# Designing an antibody against a cold shock domain-containing protein

The target was a cold shock domain-containing protein from Achromobacter.

Target sequence: MIIGTVKFVARSGLFGMISRDDRLPKVYVSLQELQRAGGKALRKGQRFGFELSTPKTEARPQAVNLFFLEEGGK

Starting antibody Fv, with heavy and light chains each numbered sequentially: VH: EVQLVESGAEVVKPGASVKMSCKASGYTFTDYDIHWIKQTPGQGLEWIGAISPLLGVASYTQKFKVKATLTSDKSSSTAYMQLSSLTSEDSAVYFCARQHWELDIGMDYWGQGTSVTVSS VL: DIVMTQSPASLTVSLGQRATISCRASKSLGGSLSNQVHWYQQRPGQPPKLLIYLVSKLASGVPARFNGSGSGTDFTLNIHPVEEEDAATYYCQHDDGISVTFGSGTKLEIK

The predicted pose of the binder on its target:
Amino acid sequence: MIIGTVKFVARSGLFGMISRDDRLPKVYVSLQELQRAGGKALRKGQRFGFELSTPKTEARPQAVNLFFLEEGGK
Amino acid sequence: EVQLVESGAEVVKPGASVKMSCKASGYTFTDYDIHWIKQTPGQGLEWIGAISPLLGVASYTQKFKVKATLTSDKSSSTAYMQLSSLTSEDSAVYFCARQHWELDIGMDYWGQGTSVTVSS
Amino acid sequence: DIVMTQSPASLTVSLGQRATISCRASKSLGGSLSNQVHWYQQRPGQPPKLLIYLVSKLASGVPARFNGSGSGTDFTLNIHPVEEEDAATYYCQHDDGISVTFGSGTKLEIK
Repeated sequence: MIIGTVKFVARSGLFGMISRDDRLPKVYVSLQELQRAGGKALRKGQRFGFELSTPKTEARPQAVNLFFLEEGGK
Repeated sequence: EVQLVESGAEVVKPGASVKMSCKASGYTFTDYDIHWIKQTPGQGLEWIGAISPLLGVASYTQKFKVKATLTSDKSSSTAYMQLSSLTSEDSAVYFCARQHWELDIGMDYWGQGTSVTVSS
Repeated sequence: DIVMTQSPASLTVSLGQRATISCRASKSLGGSLSNQVHWYQQRPGQPPKLLIYLVSKLASGVPARFNGSGSGTDFTLNIHPVEEEDAATYYCQHDDGISVTFGSGTKLEIK
């Protein structure tokens, strides 16, 4: 399980970037994944636990199966 | 140099579906999200939703969640919108417009519009 | 969410005079969203064209006779002096980072 913080949200709100606590490269997170976890909108500073997607090709892995850490709740 | 070229006019019967395209050129396709906007003759602009070509994810207004499906193809720099179960209320001009996902510059380029006419 | 109400719905202005178009948000636009108001010009038979972004910044190639201003709930587009080519419908637009809302539009005619 990986933990990280949203550091950037696209102007459309459709995606953001998560800075990982393990200091590995940032990953994208979609609004769709946030909503699947019960959130409404991506916001800078949100903290999640998550897994990485398993891309079938050269597609970039994304944060999936998000869960909100306590205090920041859904 | 920047262009969004939409597919041609459609005349269809009630209950049918249409899929229209918005082909982008002159810029890096994944740097911009693509918005879709409906305009009924003599009326204003109504936002349908947007798609991120970078991540392949879309969002819709509640009104269009069932009606519209947004997709994109990075290899052809083309965004698509499919409208299903068409009624006369869907007769309109549909625009695509780009918005940079990082810069705050509004929707700076629009397609020429796709006219959809639903008639029996 | 936020509704953008434009007034007037239409206006007719003499060549060389001032046109003033208002756009009102249903609630105050604050924080990082406070300046996410844009204006578009749509001439008959054409797609909308970005005119002003971030309340007051002119888009590329837009002449200085267009001026945007406002804050909070009230935003204004001014055109002075009005020229024949300005005959069009004008829309304000807000982006709240989740959805996009357009104003109802204002038709400008030149007499």

All structures and binding effects were computed, not measured, and could be mistaken.

## Variant 1

Here heavy p.Ala58Thr with light p.Ser34Gly, p.Gln36His and p.Ile98Thr kept predicted binding about steady. Light His36 preserved glutamine's hydrogen bond to target Arg11, and light Thr98 rested on target Ala41 as isoleucine had. Heavy Thr58 only grazed the target, and light position 34 still had no lasting contact. Although heavy Val57 gained packing against target Leu14, the starting design remained the running best.

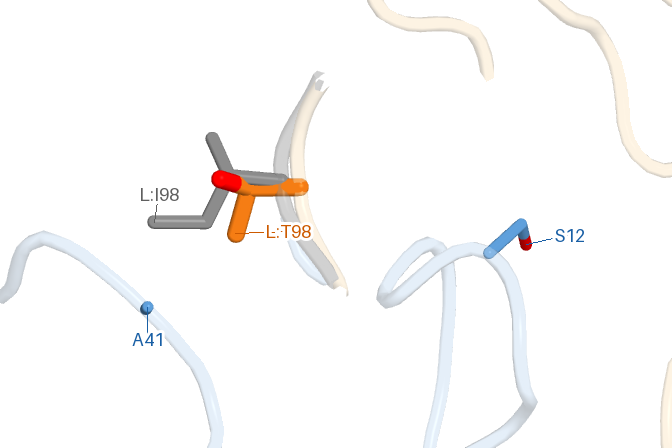
Light p.Ile98Thr is shown with the old side chain in gray, the new in orange, and target Ser12 and Ala41 in blue. Each close-up shows one of several predicted models, with close polar atoms joined by dashes; the text goes by what most predictions agree on, which may be fewer bonds.

## Variant 2

The predicted outcome for heavy p.Leu103Glu with light p.Gly97Tyr, compared with the running best, was a loss. Heavy Leu103 had brushed target Arg11, and light Gly97 the target loop from Arg11 to Gly13. The variant could not be placed reliably, so the cause stayed unclear. Neither change was kept.

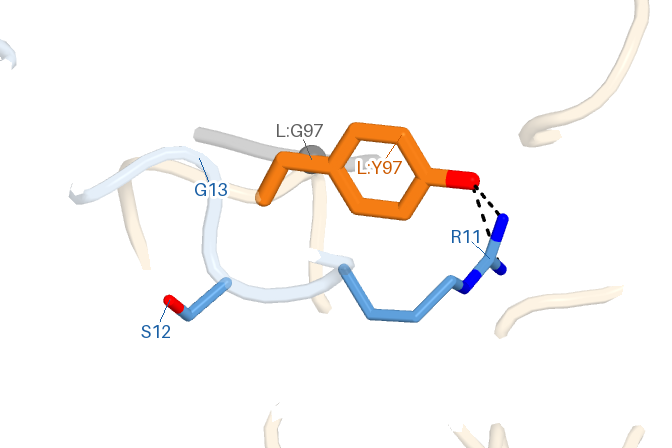
Light p.Gly97Tyr is shown with target Arg11, Ser12 and Gly13.

## Variant 3

Incorporating light p.Gln36His and p.Ile98Thr was predicted to boost affinity, giving a new running best. Light position 36 lost its hydrogen bond to target Arg11, and light position 98 loosened its contact with target Ala41, while heavy Val57 gained packing against target Leu14. These contacts did not readily explain the gain. Variant 1 had contained the same pair, suggesting that its other changes offset the benefit.

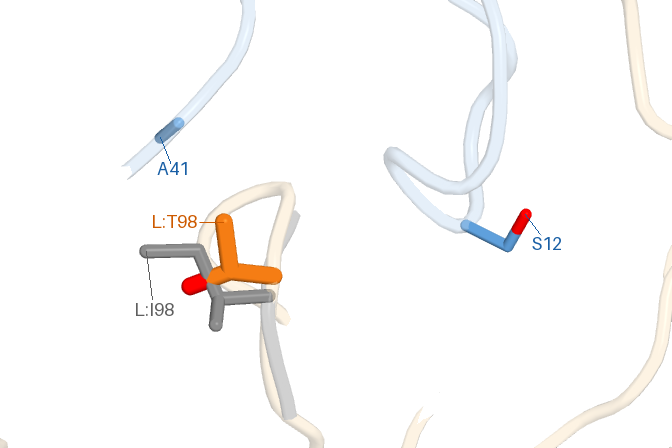
Light p.Ile98Thr is shown with target Ser12 and Ala41.

## Variant 4

Here heavy p.Ile34Met with light p.Gly97Tyr lowered predicted binding, and both were dropped. Heavy Ile34 had made no lasting contact, but light Gly97 had formed a backbone hydrogen bond with target Gly13. Glycine permits backbone shapes that other residues resist, so tyrosine may have disturbed the loop in this setting, though no dependable model confirmed it.

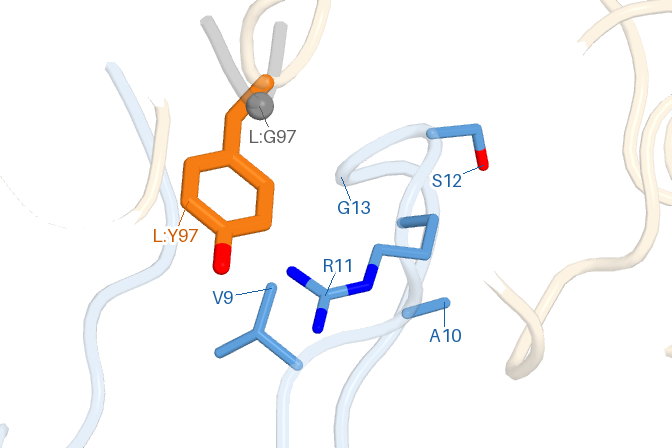
Light p.Gly97Tyr is shown with target Val9 through Gly13.

## Variant 5

For heavy p.Ile51Trp with light p.Asp95Tyr, the computed outcome against the running best was a large loss. The original residues had only skimmed target Leu14 and Arg11, respectively. The bulky rings may have distorted the antibody's own loops, but the variant's placement was uncertain. It was discarded.

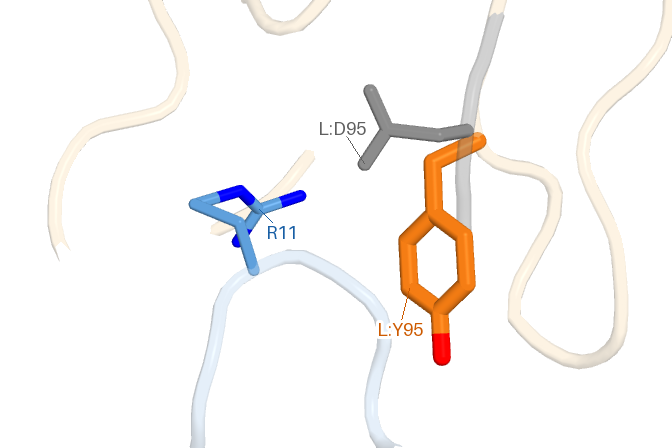
Light p.Asp95Tyr is overlaid on the earlier pose with target Arg11.

## Variant 6

Incorporating heavy p.Leu55Asp and p.Leu103His was predicted to reduce affinity sharply, so neither was retained. Heavy Leu55, in CDR-H2, had lain against target Phe15 and Tyr28, whereas heavy Leu103 had hardly reached target Arg11. No trustworthy complex emerged, but a carboxylate would plausibly be a poor replacement for leucine against aromatic rings.

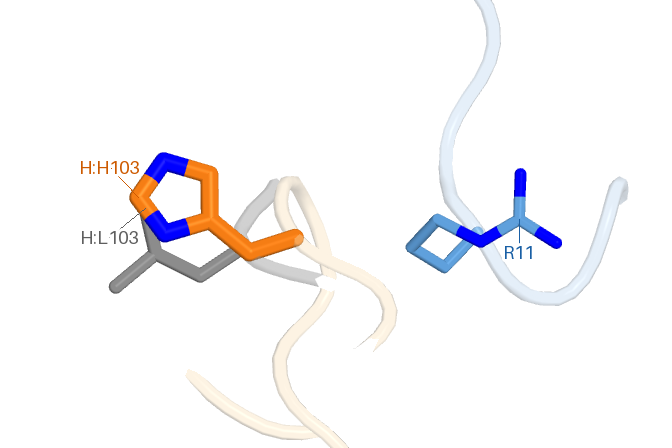
Heavy p.Leu103His is overlaid on the earlier pose with target Arg11.

## Variant 7

Here heavy p.Asp104Glu with light p.Leu33Ile, p.Asp95Gly and p.Gly97Lys greatly lowered predicted binding and left the docking unresolved. Heavy Asp104 had formed a salt bridge with target Arg11, which the longer glutamate might have misaligned. Replacing light Gly97 also put its backbone bond to target Gly13 at risk, while the other positions had made little or no contact. The running best stood.

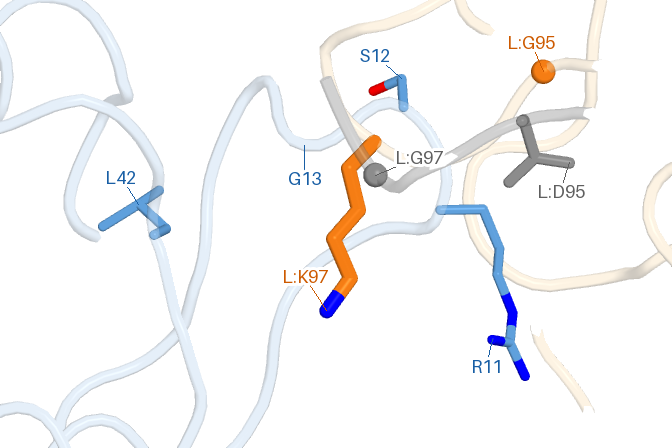
Light p.Gly97Lys and p.Asp95Gly are shown with target Arg11, Ser12, Gly13 and Leu42.

## Variant 8

The modelled outcome for heavy p.Asp33Glu, p.Leu54Pro and p.Ser59Thr with light p.Leu33Tyr was a loss against the running best, and the antibody docked differently. Heavy position 33 traded a hydrogen bond with target Ser12 for a salt bridge with Arg11, which heavy Thr59 also met. Heavy Pro54 kept packing against target Phe15 but not Tyr28, and light Tyr33 reached target Lys44. The new contacts apparently did not compensate for the old, and the changes were dropped.

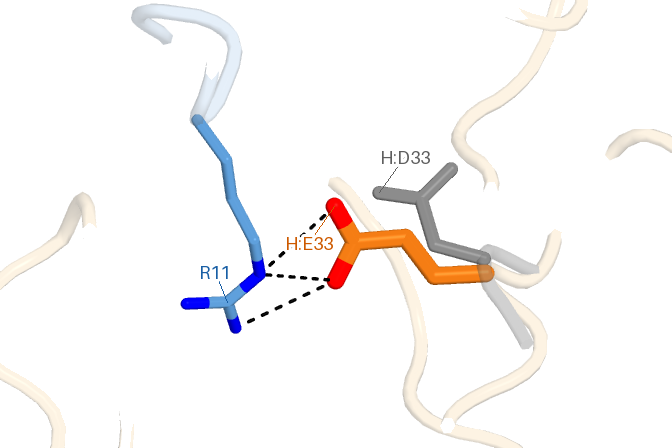
Heavy p.Asp33Glu is shown with target Arg11, the old antibody overlaid on the new pose.

## Variant 9

Incorporating heavy p.Asp33Ser and p.Leu55Val reduced computed affinity severely, and neither went forward. Heavy Asp33 had hydrogen-bonded to target Ser12 and leaned on Leu14, while heavy Leu55 had covered target Phe15 and Tyr28. The shorter side chains may have fallen out of reach, although no reliable structure showed this.

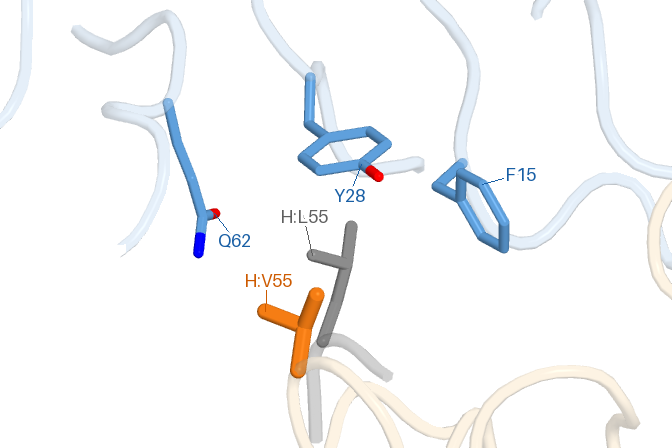
Heavy p.Leu55Val is overlaid on the earlier pose with target Phe15, Tyr28 and Gln62.

## Variant 10

Here heavy p.Ala58Ser, p.Leu103Glu and p.Gly106Ser with light p.Gly97Tyr raised predicted binding, and all entered the running best. Light Tyr97 replaced glycine's backbone hydrogen bond with packing against target Val9 and Gly13. The changed heavy residues made little or no contact, and heavy Asp104 lost its packing against target Arg11 but kept the salt bridge.

The ring's added surface may have helped, yet the same tyrosine had appeared in the losses of variants 2 and 4, the former also with heavy Glu103. Any benefit therefore seemed to depend on the surrounding sequence.

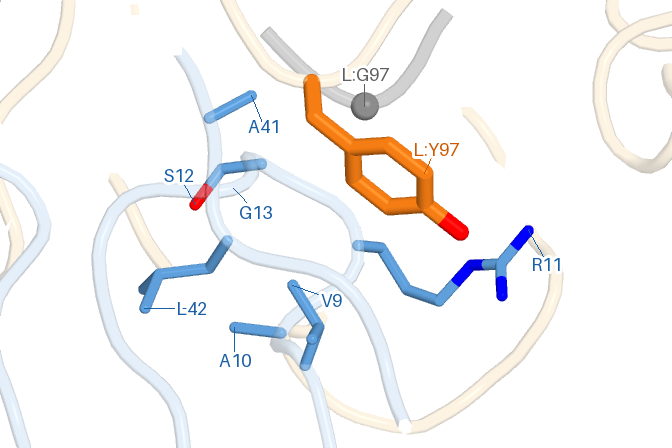
Light p.Gly97Tyr is shown with target Val9 through Gly13, Ala41 and Leu42.

## Variant 11

For heavy p.Glu102Tyr with light p.His36Glu, the predicted outcome relative to the running best was a large loss. Heavy Glu102 had rested against target Phe8, and light His36 had hydrogen-bonded to target Arg11 in the running best. Glutamate near arginine might have looked attractive, but the pair yielded no credible complex and was set aside.

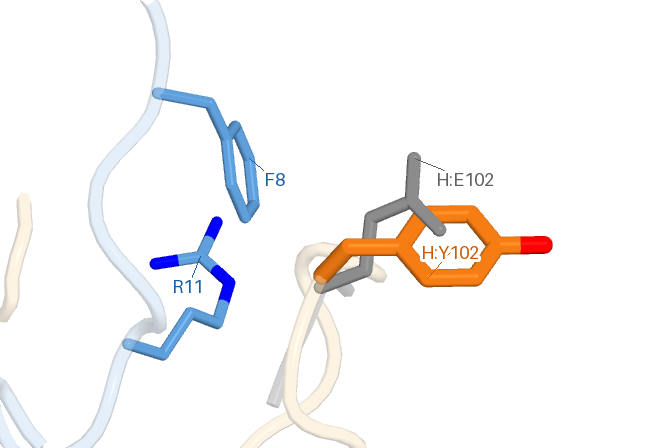
Heavy p.Glu102Tyr is shown with target Phe8 and Arg11.

## Variant 12

Incorporating heavy p.Leu54Val, p.Leu55Tyr and p.Ser59Phe with light p.Tyr97Phe was predicted to reduce affinity greatly, and none was kept. Both leucines had fitted against target Phe15 and Tyr28, heavy Ser59 had grazed target Leu14 and Leu31, and light Tyr97 had met target Val9 and Gly13. Reshaping CDR-H2 was a plausible cause, but with the docking uncertain, removal of the light tyrosine's hydroxyl could not be excluded.

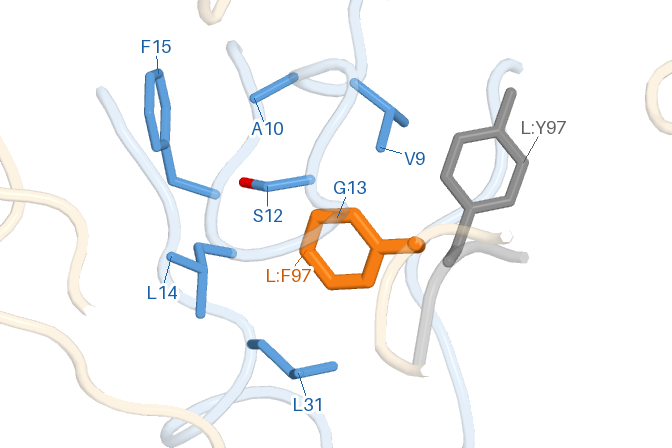
Light p.Tyr97Phe is overlaid on the earlier pose with target residues including Val9, Ala10 and Gly13.

## Variant 13

Here heavy p.Ile51Phe, p.Leu55Ser and p.Ser58Ile with light p.Asp95Gly steeply lowered predicted binding, leaving the running best unchanged. Of the replaced residues, only heavy Leu55 had made substantial contact. A small, polar serine would probably cover target Phe15 and Tyr28 poorly, though the new contacts could not be established.

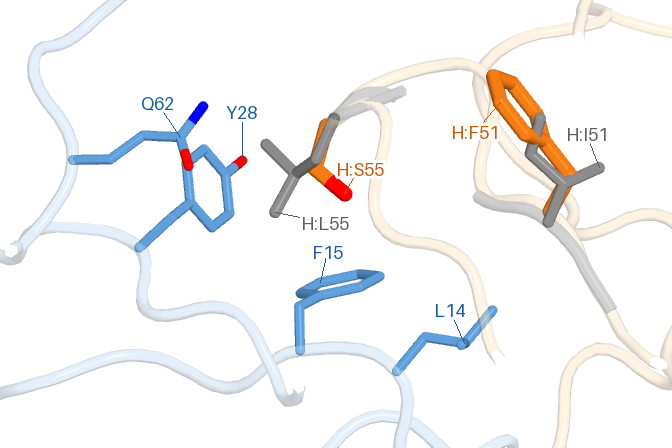
Heavy p.Leu55Ser and p.Ile51Phe are overlaid on the earlier pose with target Leu14, Phe15, Tyr28 and Gln62.

## Variant 14

The computed outcome for heavy p.Leu55Glu and p.Trp101Ser, set against the running best, was a large loss. Heavy Trp101, in CDR-H3, had pressed against target Phe8 and Phe15 and made a backbone hydrogen bond with Arg11. Together the changes probably stripped nonpolar cover from the target's aromatic patch. The variant had no clear binding mode and was discarded.

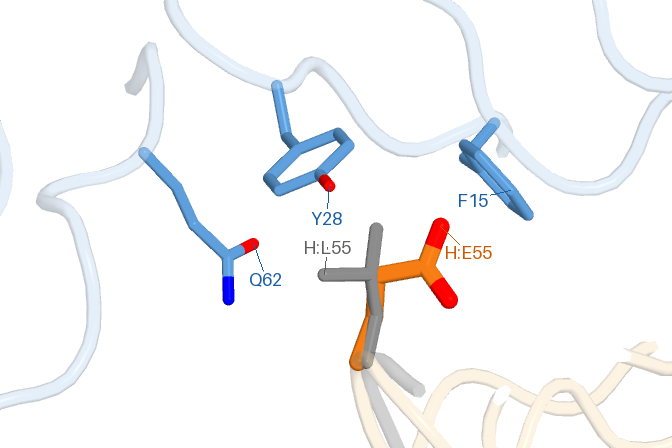
Heavy p.Leu55Glu is overlaid on the earlier pose with target Phe15, Tyr28 and Gln62.

## Variant 15

Incorporating heavy p.Leu54Ile and p.Asp104Phe sharply reduced expected affinity, and both were dropped. Phenylalanine could not preserve the salt bridge to target Arg11, and isoleucine's different branching might have fitted target Phe15 and Tyr28 less well. The complex was too uncertain to distinguish these explanations.

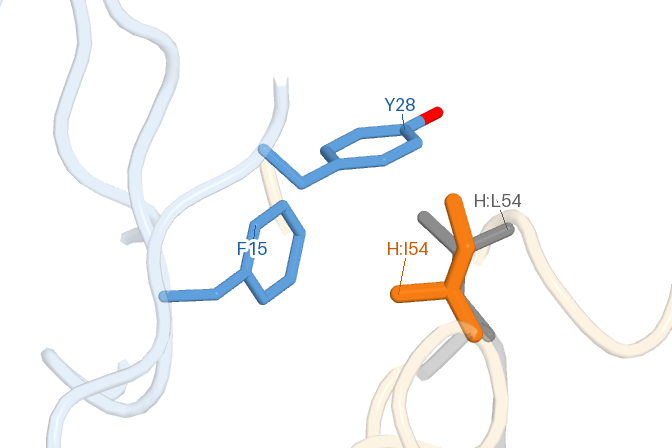
Heavy p.Leu54Ile is shown with target Phe15 and Tyr28.

## Variant 16

Here light p.Asn35Lys and p.Asp96Tyr raised predicted binding, and both joined the running best. Neither position contacted the target consistently, before or after. Nearby, however, light Tyr97 gained packing against target Ala10, while light Thr98 gained a backbone hydrogen bond with target Ser12 and packing against Gly13. The pair may have acted indirectly by settling CDR-L3 against that loop.

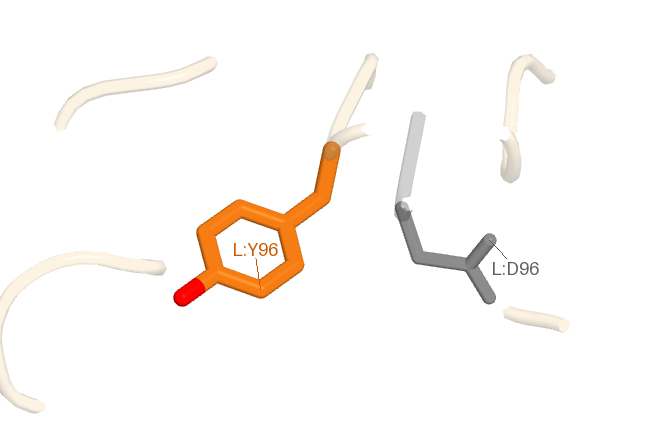
Light p.Asp96Tyr is shown with no target residue close enough to draw.

## Variant 17

For heavy p.His100Asp with light p.Tyr97Asp, the predicted outcome against the running best was a loss. Heavy position 100 still only brushed target Arg11. Light Asp97 gave up tyrosine's packing along target Val9, Ala10, Arg11 and Gly13 for contact with Ala41 and a salt bridge to Arg43. Gains elsewhere included a bridge from light Asp95 to target Arg11. Charge pairs must pay for shedding water and perhaps could not replace the ring's fit. Neither change was kept.

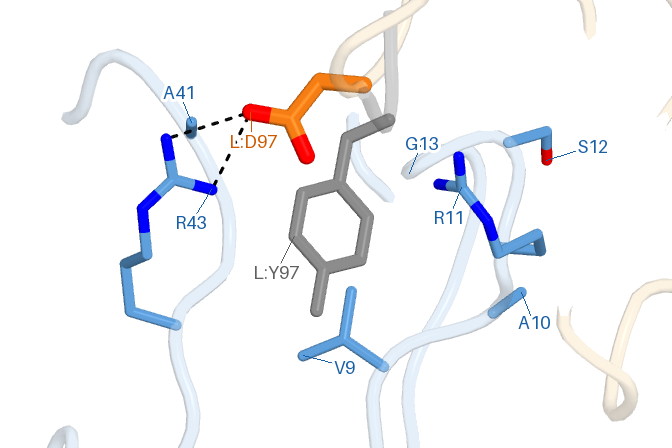
Light p.Tyr97Asp is shown with target Val9 through Gly13, Ala41 and Arg43.

## Variant 18

Incorporating heavy p.Leu55Phe and p.Trp101Phe was predicted to reduce affinity greatly, so the running best stood. Both phenylalanines retained their predecessors' partners. However, packing was lost between heavy Leu54 and target Tyr28, light Tyr97 and target Ala10, and light Thr98 and target Gly13. This suggested that exact shape mattered as well as hydrophobicity.

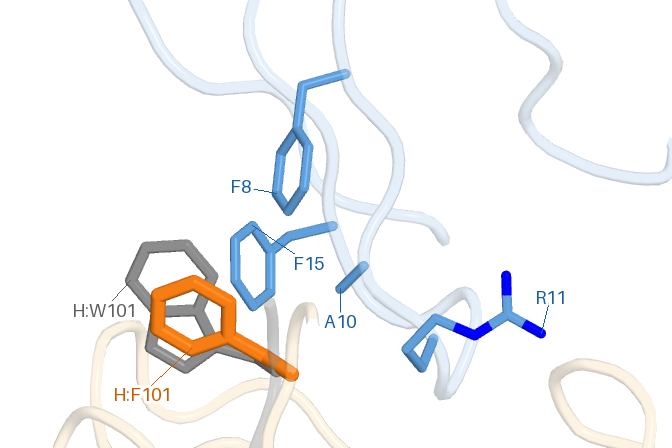
Heavy p.Trp101Phe is shown with target Phe8, Ala10, Arg11 and Phe15.

## What the predictions favored

Variant 16 was the overall best, with far better predicted binding than the start and an interface modelled with moderate confidence. It carried heavy p.Ala58Ser, p.Leu103Glu and p.Gly106Ser, and light p.Asn35Lys, p.Gln36His, p.Asp96Tyr, p.Gly97Tyr and p.Ile98Thr.

Final sequence: VH: EVQLVESGAEVVKPGASVKMSCKASGYTFTDYDIHWIKQTPGQGLEWIGAISPLLGVSSYTQKFKVKATLTSDKSSSTAYMQLSSLTSEDSAVYFCARQHWEEDISMDYWGQGTSVTVSS VL: DIVMTQSPASLTVSLGQRATISCRASKSLGGSLSKHVHWYQQRPGQPPKLLIYLVSKLASGVPARFNGSGSGTDFTLNIHPVEEEDAATYYCQHDYYTSVTFGSGTKLEIK

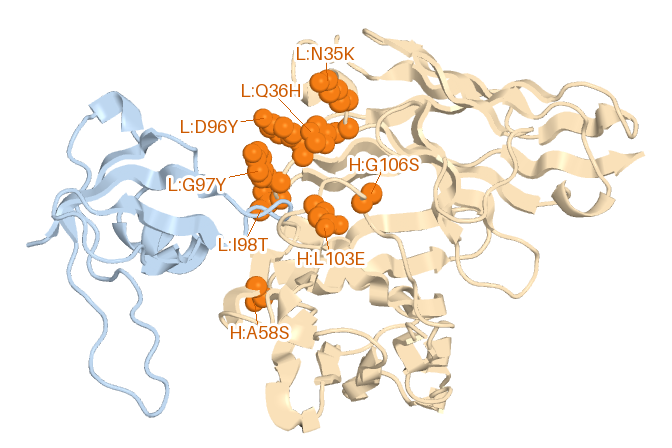
The whole final complex is shown with the target pale blue, the antibody pale orange, and side chains that differ from the start as orange spheres.

The predictions favored closely fitting nonpolar side chains on the target's aromatic patch: heavy Leu54 and Leu55 against target Phe15 and Tyr28, and heavy Trp101 against target Phe8 and Phe15. Heavy Ser52, Val57 and Glu102 supplied surrounding contacts.

Along the target stretch from Val9 to Gly13, they favored short acidic side chains, with heavy Asp33 hydrogen-bonded to target Ser12 and heavy Asp104 paired with target Arg11, against which heavy Gln99 also rested. Given suitable neighbors, light Tyr97 added a broad ring and light Thr98 a backbone hydrogen bond.

They argued against making heavy Leu55 smaller, polar or aromatic, replacing heavy Asp33, Leu54, Trp101 or Asp104, disturbing light Asp95, or placing a charge at light position 97. Because every variant combined changes, these preferences remained inferences. Overall, the predictions favored preserving the heavy chain's main contacts while refining the light chain's fit around the target loop.